# Side-chain swaps in a minibinder against a Rhodobacterales chemotaxis protein

The binder covered a long, mostly helical surface on a chemotaxis protein from Rhodobacterales, where exposed nonpolar side chains lay beside several acidic ones. The binder itself was an 83-residue miniprotein with three helices.

Target sequence: MERNGKSLTDLCAVSAREMSHLQAQVQRLEDVVFTILESDTKPTSKDRQALQDFDVIVQTLAGLAGFFQRLQLQSADNGDTDVMQASEAITLQKLRERLRDTAEVITF

Starting binder sequence: PSEPERREARMRRLLREFREAGRPDSAEVMEAMLIFHIAFNGFRGIREAGTASLAEVASAPTEPSEASRRFEVILRRDWRRRS

Here is the predicted structure of the unmutated complex.
């Protein structure tokens, strides 16, 4: 349906942007772990802070998956998406805000 | 090969090397990272396939929660006793 096609284009743009952010974060985390294990030394305080970034990455993945699932259900009901409602349950405030900001830009 | 494929190969090699060298704590961390790497890149692959159904996107992996838990536990161990 034409309305779903436009919403799908918006979803692709949001997905590409967020996946690019995640890819950079994932590679940074991997580099930290490689360094720790190859040197076989105790993690530093900076390394422990990188563990917090791993939790953020995991929560971002879960938030994106839930967001797209909710948008899928909305698309099945009508052609219009409600980004505010679909993003409401996302626990990461900054992810929720970025998704909400993108919807304003894309839908215009 | 792509960067994610090169990193996966490196993780599989290190995992084998840690197991053979008798470094089980390092092997556990590398295994958790490999599991997360595979799950993350599987999720990316679904999105990059384009018009894959939203149901496929909604089935993003749950293994990241277990990987995060293993990283936290393992990285907080007393490394002095193990090295």
């Amino acid at each position: 349906m034409e309305r779903n096609g436009k919403s799908l284009t918006d979803l692709c743009a949001v997905s590409a942007r967020e996946m690019s952010h995640l890819q950079a974060q994932v590679q940074r985390l991997e580099d930290v772990v490689f360094t720790i294990l190859e040197s076989d030394t105790k993690p530093t305080s900076k390394d422990r802070q990188a563990l917090q970034d791993f939790d953020v990455i995991v929560q971002t993945l879960a938030g994106l998956a839930g967001f797209f699932q909710r948008l899928q259900l909305q698309s099945a009901d009508n052609g219009d998406t409600d980004v505010m409602q679909a993003s409401e349950a996302i626990t990461l405030q900054k992810l929720r805000e970025r998704l909400r900001d993108t919807a304003e830009v894309i839908t215009f | 090969p792509s960067e994610p494929e090169r990193r996966e190969a490196r993780m599989r090699r290190l995992l084998r090397e840690f197991r053979e060298a008798g470094r089980p704590d390092s092997a556990e961390v590398m295994e958790a990272m490999l599991i997360f790497h595979i799950a993350f890149n599987g999720f990316r692959g679904i999105r990059e396939a384009g018009t894959a159904s939203l149901a496929e996107v909604a089935s993003a992996p749950t293994e990241p929660s277990e990987a995060s838990r293993r990283f936290e536990v393992i990285l907080r161990r007393d490394w002095r006793r193990r090295s």

Every verdict on binding came from a prediction of the interface, so structures and outcomes alike were computed, not measured. Each step made one swap in the baseline, the best design up to that point, and only improvements were carried forward.

## 1. R7Y

Arg7, in binder helix 1, lay against target Gln27 and formed salt bridges with Glu30 and Asp31. Tyrosine was predicted to destabilize the complex severely, and the swap was dropped. The variant could not be placed reliably on the target, which suggested that pairing with these acids helped to position the binder.

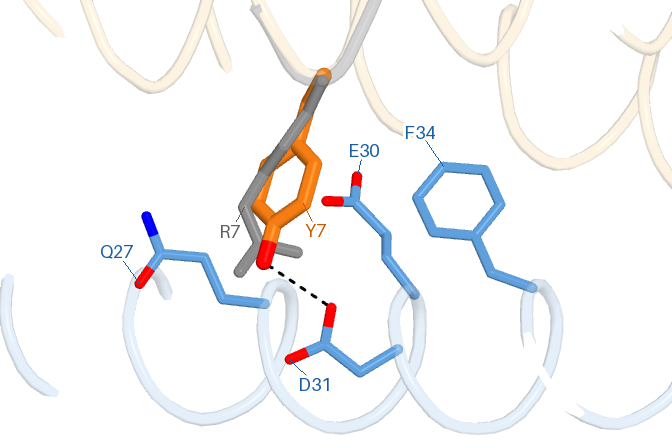
R7Y beside target Gln27, Glu30, Asp31 and Phe34, with the old side chain gray, the new one orange and target residues blue. Here and below, any dashes link polar atoms that lie close in one sampled model; only those that persist from model to model count as bonds in the text.

## 2. E72W

Glu72, in binder helix 3, sat close to another negative charge, target Asp55. The tryptophan variant outperformed the starting design in silico and became the baseline. The binder shifted its pose, with Trp72 resting on target Leu51, Phe54, Asp55 and Val58. Relief of charge repulsion and coverage of a nonpolar patch may both have contributed.

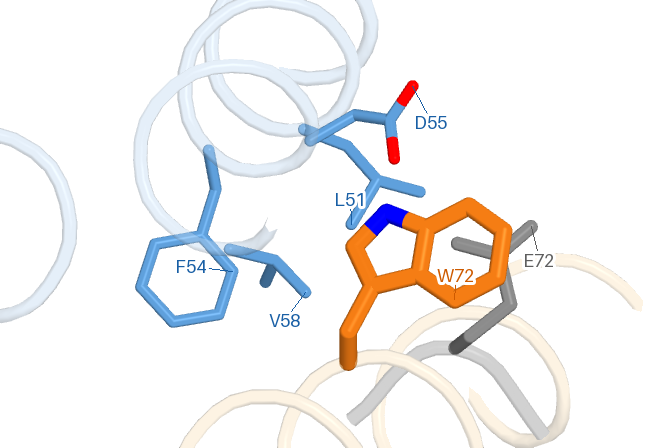
E72W with target Leu51, Phe54, Asp55 and Val58, the old binder superimposed on the new pose.

## 3. V57I

Val57, in binder helix 3, touched target Leu8 and Phe68. Isoleucine left predicted binding about the same, so valine stayed. The larger side chain kept those partners and reached target Cys12, but one extra methylene apparently added little.

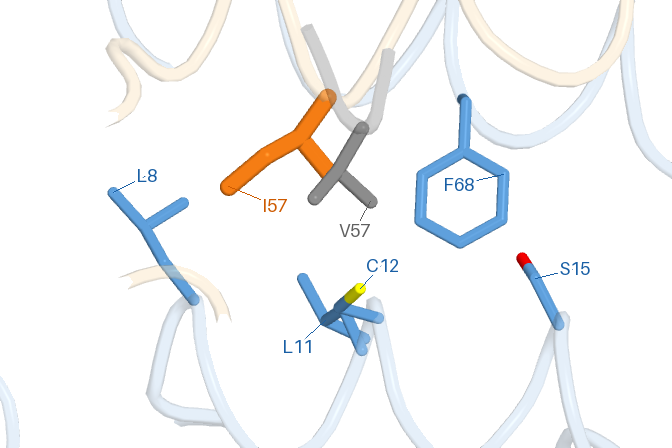
V57I among target Leu8, Leu11, Cys12, Ser15 and Phe68.

## 4. W72F

Binder Trp72 covered target Leu51, Phe54, Asp55 and Val58. Phenylalanine performed comparably in silico, and the baseline retained tryptophan. The smaller ring met the same residues, implying that an uncharged aromatic side chain sufficed here.

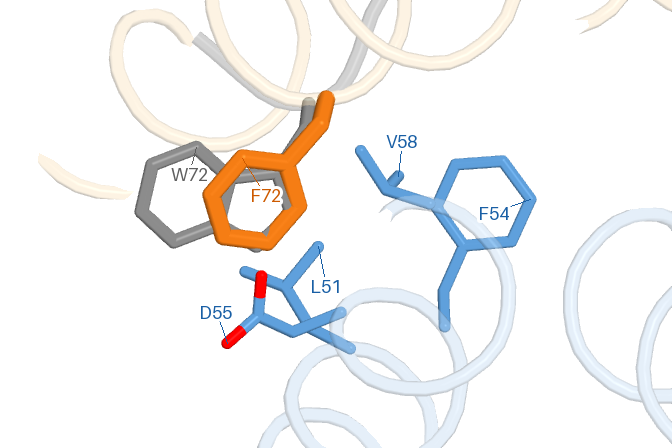
W72F against target Leu51, Phe54, Asp55 and Val58.

## 5. F71Y

Phe71, in binder helix 3, rested on target Leu29 and Phe54. Tyrosine was expected neither to help nor to hurt and was not adopted. Its ring preserved both contacts, which probably explained why the added hydroxyl was tolerated.

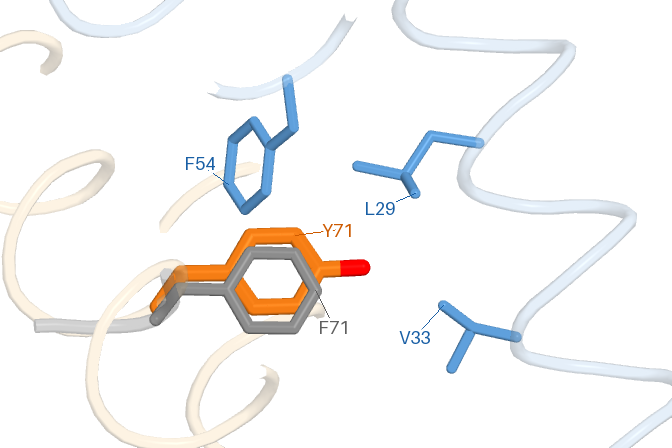
F71Y near target Leu29, Val33 and Phe54.

## 6. R23L

Arg23, in the loop after binder helix 1, formed a salt bridge with target Asp40 and a hydrogen bond to the backbone of target Leu37. The leucine variant was predicted to bind far more weakly and was set aside. No dependable bound arrangement emerged. Leucine's side chain can make neither polar interaction, so the loop had probably lost an anchor.

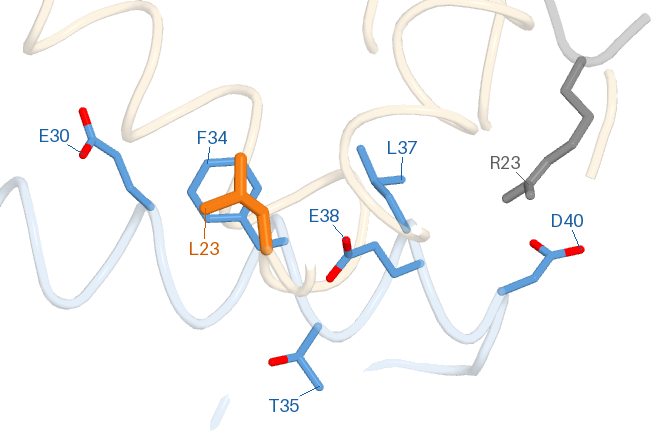
R23L overlaid on the earlier design's pose, near target Phe34, Leu37, Glu38 and Asp40.

## 7. E3K

Glu3, early in binder helix 1, only grazed target Gln27. Reversing its charge made no appreciable difference to predicted binding, and the baseline stood. Lysine was equally peripheral, so charge at this position seemed to matter little.

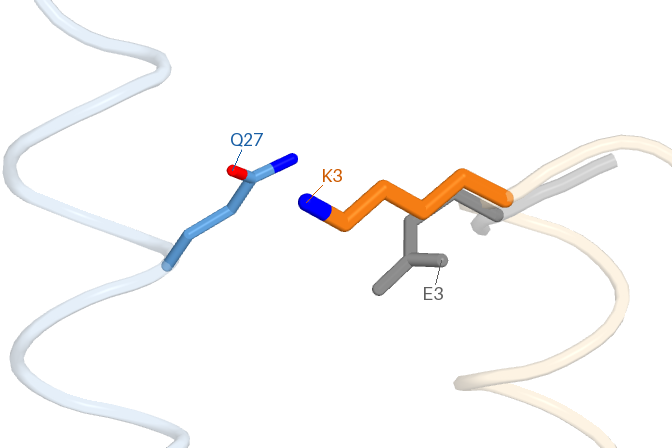
E3K next to target Gln27.

## 8. M33F

Met33, in binder helix 2, fitted against target Glu30, Val33 and Phe34. Phenylalanine underperformed by a wide margin in silico, and methionine was retained. The ring kept target Glu30 and Val33 and reached Leu29 and Phe54 but lost Phe34, while some contacts of binder helix 3 disappeared. A rigid, bulky ring may have disturbed a fit that flexible methionine allowed.

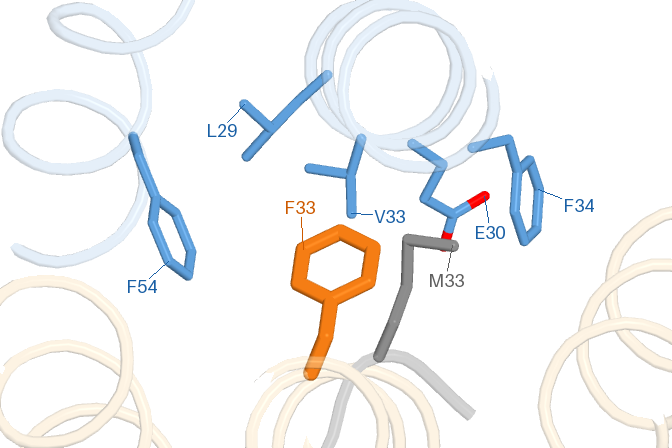
M33F among target Leu29, Glu30, Val33, Phe34 and Phe54.

## 9. S83E

Ser83, the binder's C-terminal residue, hydrogen-bonded to target Arg48. With glutamate, the complex was predicted to be about as stable as before, so serine remained. A salt bridge to Arg48 formed, but at a presumably mobile, solvated chain end it may have been worth no more than the hydrogen bond.

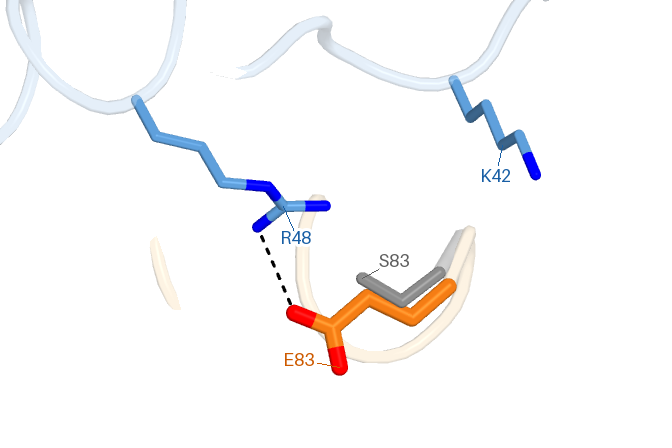
S83E with target Lys42 and Arg48.

## 10. A55T

Ala55, in binder helix 3, made only glancing contact with target Gln72. Threonine roughly matched the baseline in silico and was not kept. It found no consistent partner on the target, as might be expected at the rim of the interface.

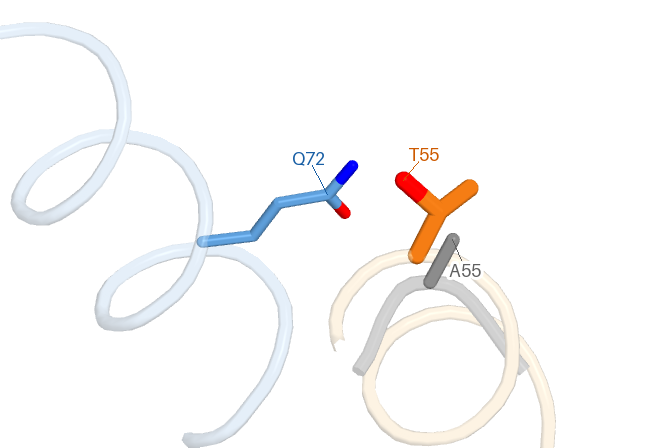
A55T beside target Gln72.

## 11. F71N

The ring of binder Phe71 lay against target Leu29 and Phe54. Asparagine was expected to hurt binding greatly and was rejected. The short polar side chain made no lasting contact with the target. Together with the tolerance of tyrosine, this pointed to a need for a large ring or similar nonpolar bulk.

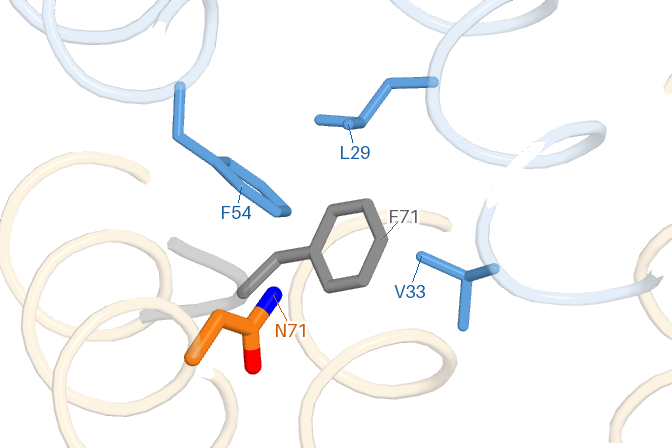
F71N near target Leu29, Val33 and Phe54.

## 12. R69P

Arg69, in binder helix 3, leaned on target Val58. The proline variant was predicted to bind about as tightly, leaving the baseline unchanged. Proline still touched Val58, while contacts elsewhere were both gained and lost. Proline often disrupts helices, and the contacts did not explain its tolerance here.

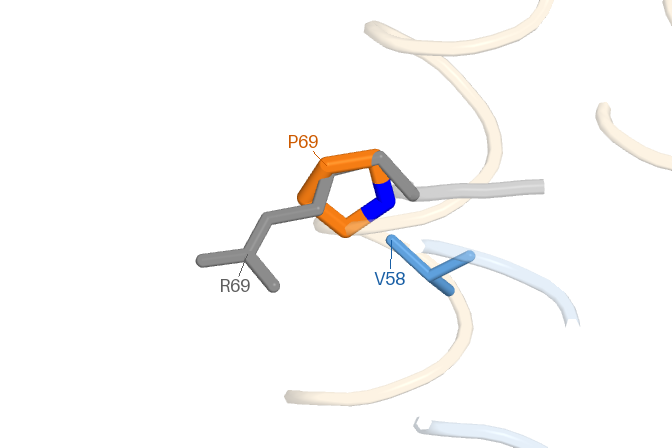
R69P beside target Val58.

## 13. R47L

Arg47, in binder helix 2, touched target Ala16. Leucine was predicted to stabilize the complex and joined E72W in the baseline. It nestled against target Cys12, Ser15 and Ala16, while binder Leu54 gained contacts with target Leu8 and Leu71. A compact nonpolar side chain probably suited this patch of small, uncharged residues better than a long, charged one.

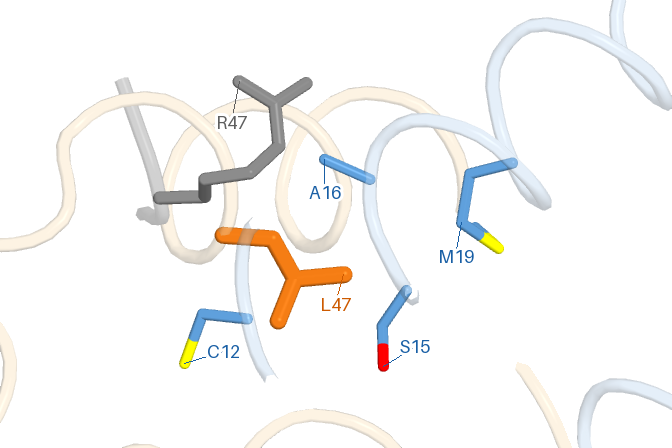
R47L with target Cys12, Ser15, Ala16 and Met19.

## 14. S65A

Ser65, in binder helix 3, abutted target Leu61. Alanine had essentially no effect in silico and was not carried forward. It maintained that contact, suggesting that the hydroxyl was dispensable.

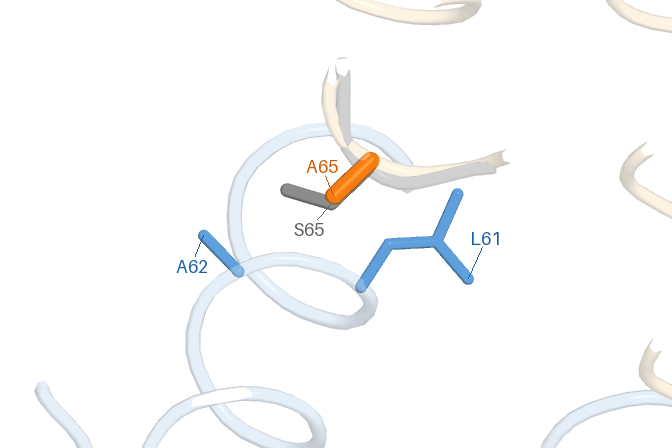
S65A next to target Leu61 and Ala62.

## 15. W79M

Trp79, late in binder helix 3, spanned target Val32, Ile36, Pro43, Asp47, Arg48 and Leu51. Predicted binding was little changed by methionine, so tryptophan stayed. Methionine retained only target Ile36, Pro43 and Leu51, and these nonpolar contacts may have supplied most of what the position offered.

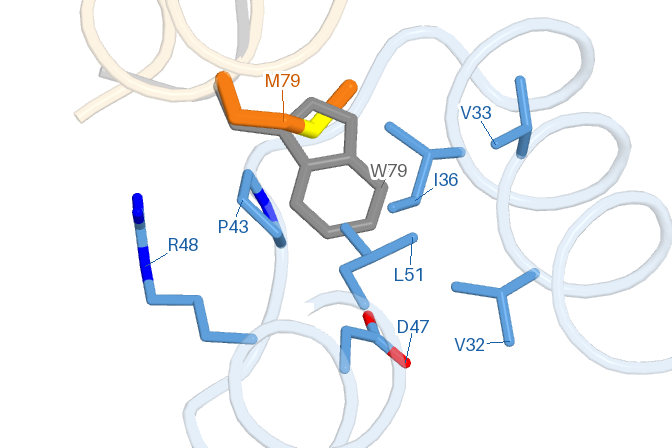
W79M among target Val32, Ile36, Pro43, Asp47, Arg48 and Leu51.

## 16. L54Q

Leu54, early in binder helix 3, contacted target Leu8, Leu71 and Gln72. The glutamine variant was about level with the baseline in silico and did not replace it. Glutamine gave up target Leu71 but hydrogen-bonded to target Ser75, plausibly an even trade.

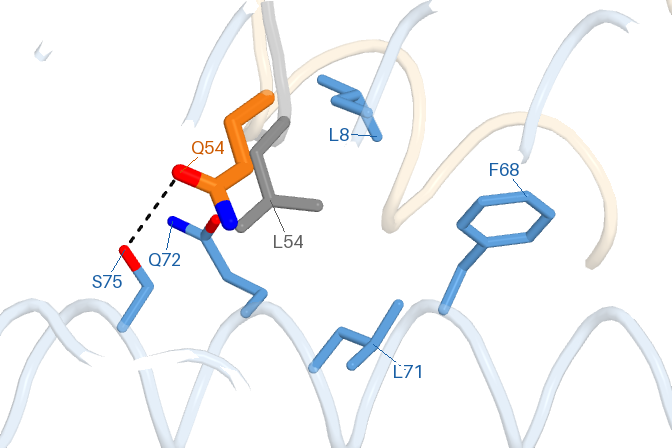
L54Q with target Leu8, Phe68, Leu71, Gln72 and Ser75.

## 17. L14F

Leu14, in binder helix 1, sat against target Phe34 and Glu38. Phenylalanine was predicted to leave stability much as it was, and leucine remained. The ring kept both neighbors, while binder Arg10 lost its salt bridge to target Glu38, possibly offsetting any gain in packing.

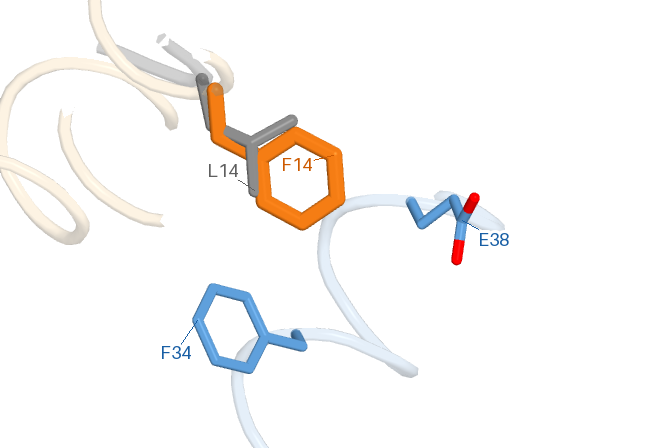
L14F against target Phe34 and Glu38.

## The resulting design and the target's preferences

The best design carried E72W and R47L and was predicted to bind far more tightly than the start, with a confidently modelled interface.

Final binder sequence: PSEPERREARMRRLLREFREAGRPDSAEVMEAMLIFHIAFNGFRGILEAGTASLAEVASAPTEPSEASRRFWVILRRDWRRRS

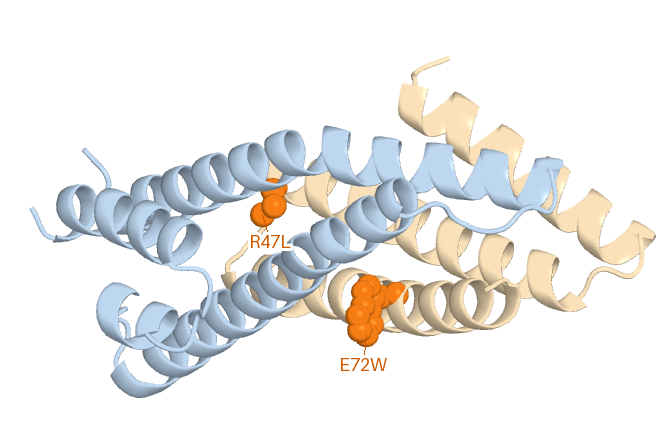
The whole final complex, with the target pale blue, the binder pale orange and the side chains changed by E72W and R47L as orange spheres.

The predictions favored arginine at binder positions 7 and 23, where it paired with target Glu30 and Asp31, and with Asp40, respectively. On the nonpolar surface they favored flexible methionine at binder position 33 and aromatic rings at 71 (phenylalanine or tyrosine) and 72 (tryptophan or phenylalanine), both rings meeting target Phe54. At binder position 47, leucine was preferred to arginine. Binder Phe36, Phe40, Phe43 and Leu75 also lined the modelled interface but were not varied.

The swaps tried at binder positions 3, 14, 54, 55, 57, 65, 69, 79 and 83 made little computed difference, even when they added a salt bridge or hydrogen bond. The predictions argued against exchanging either anchoring arginine for an uncharged, hydrophobic residue, putting a bulky ring at position 33, using a small polar residue at 71, or leaving an acid at 72 beside target Asp55.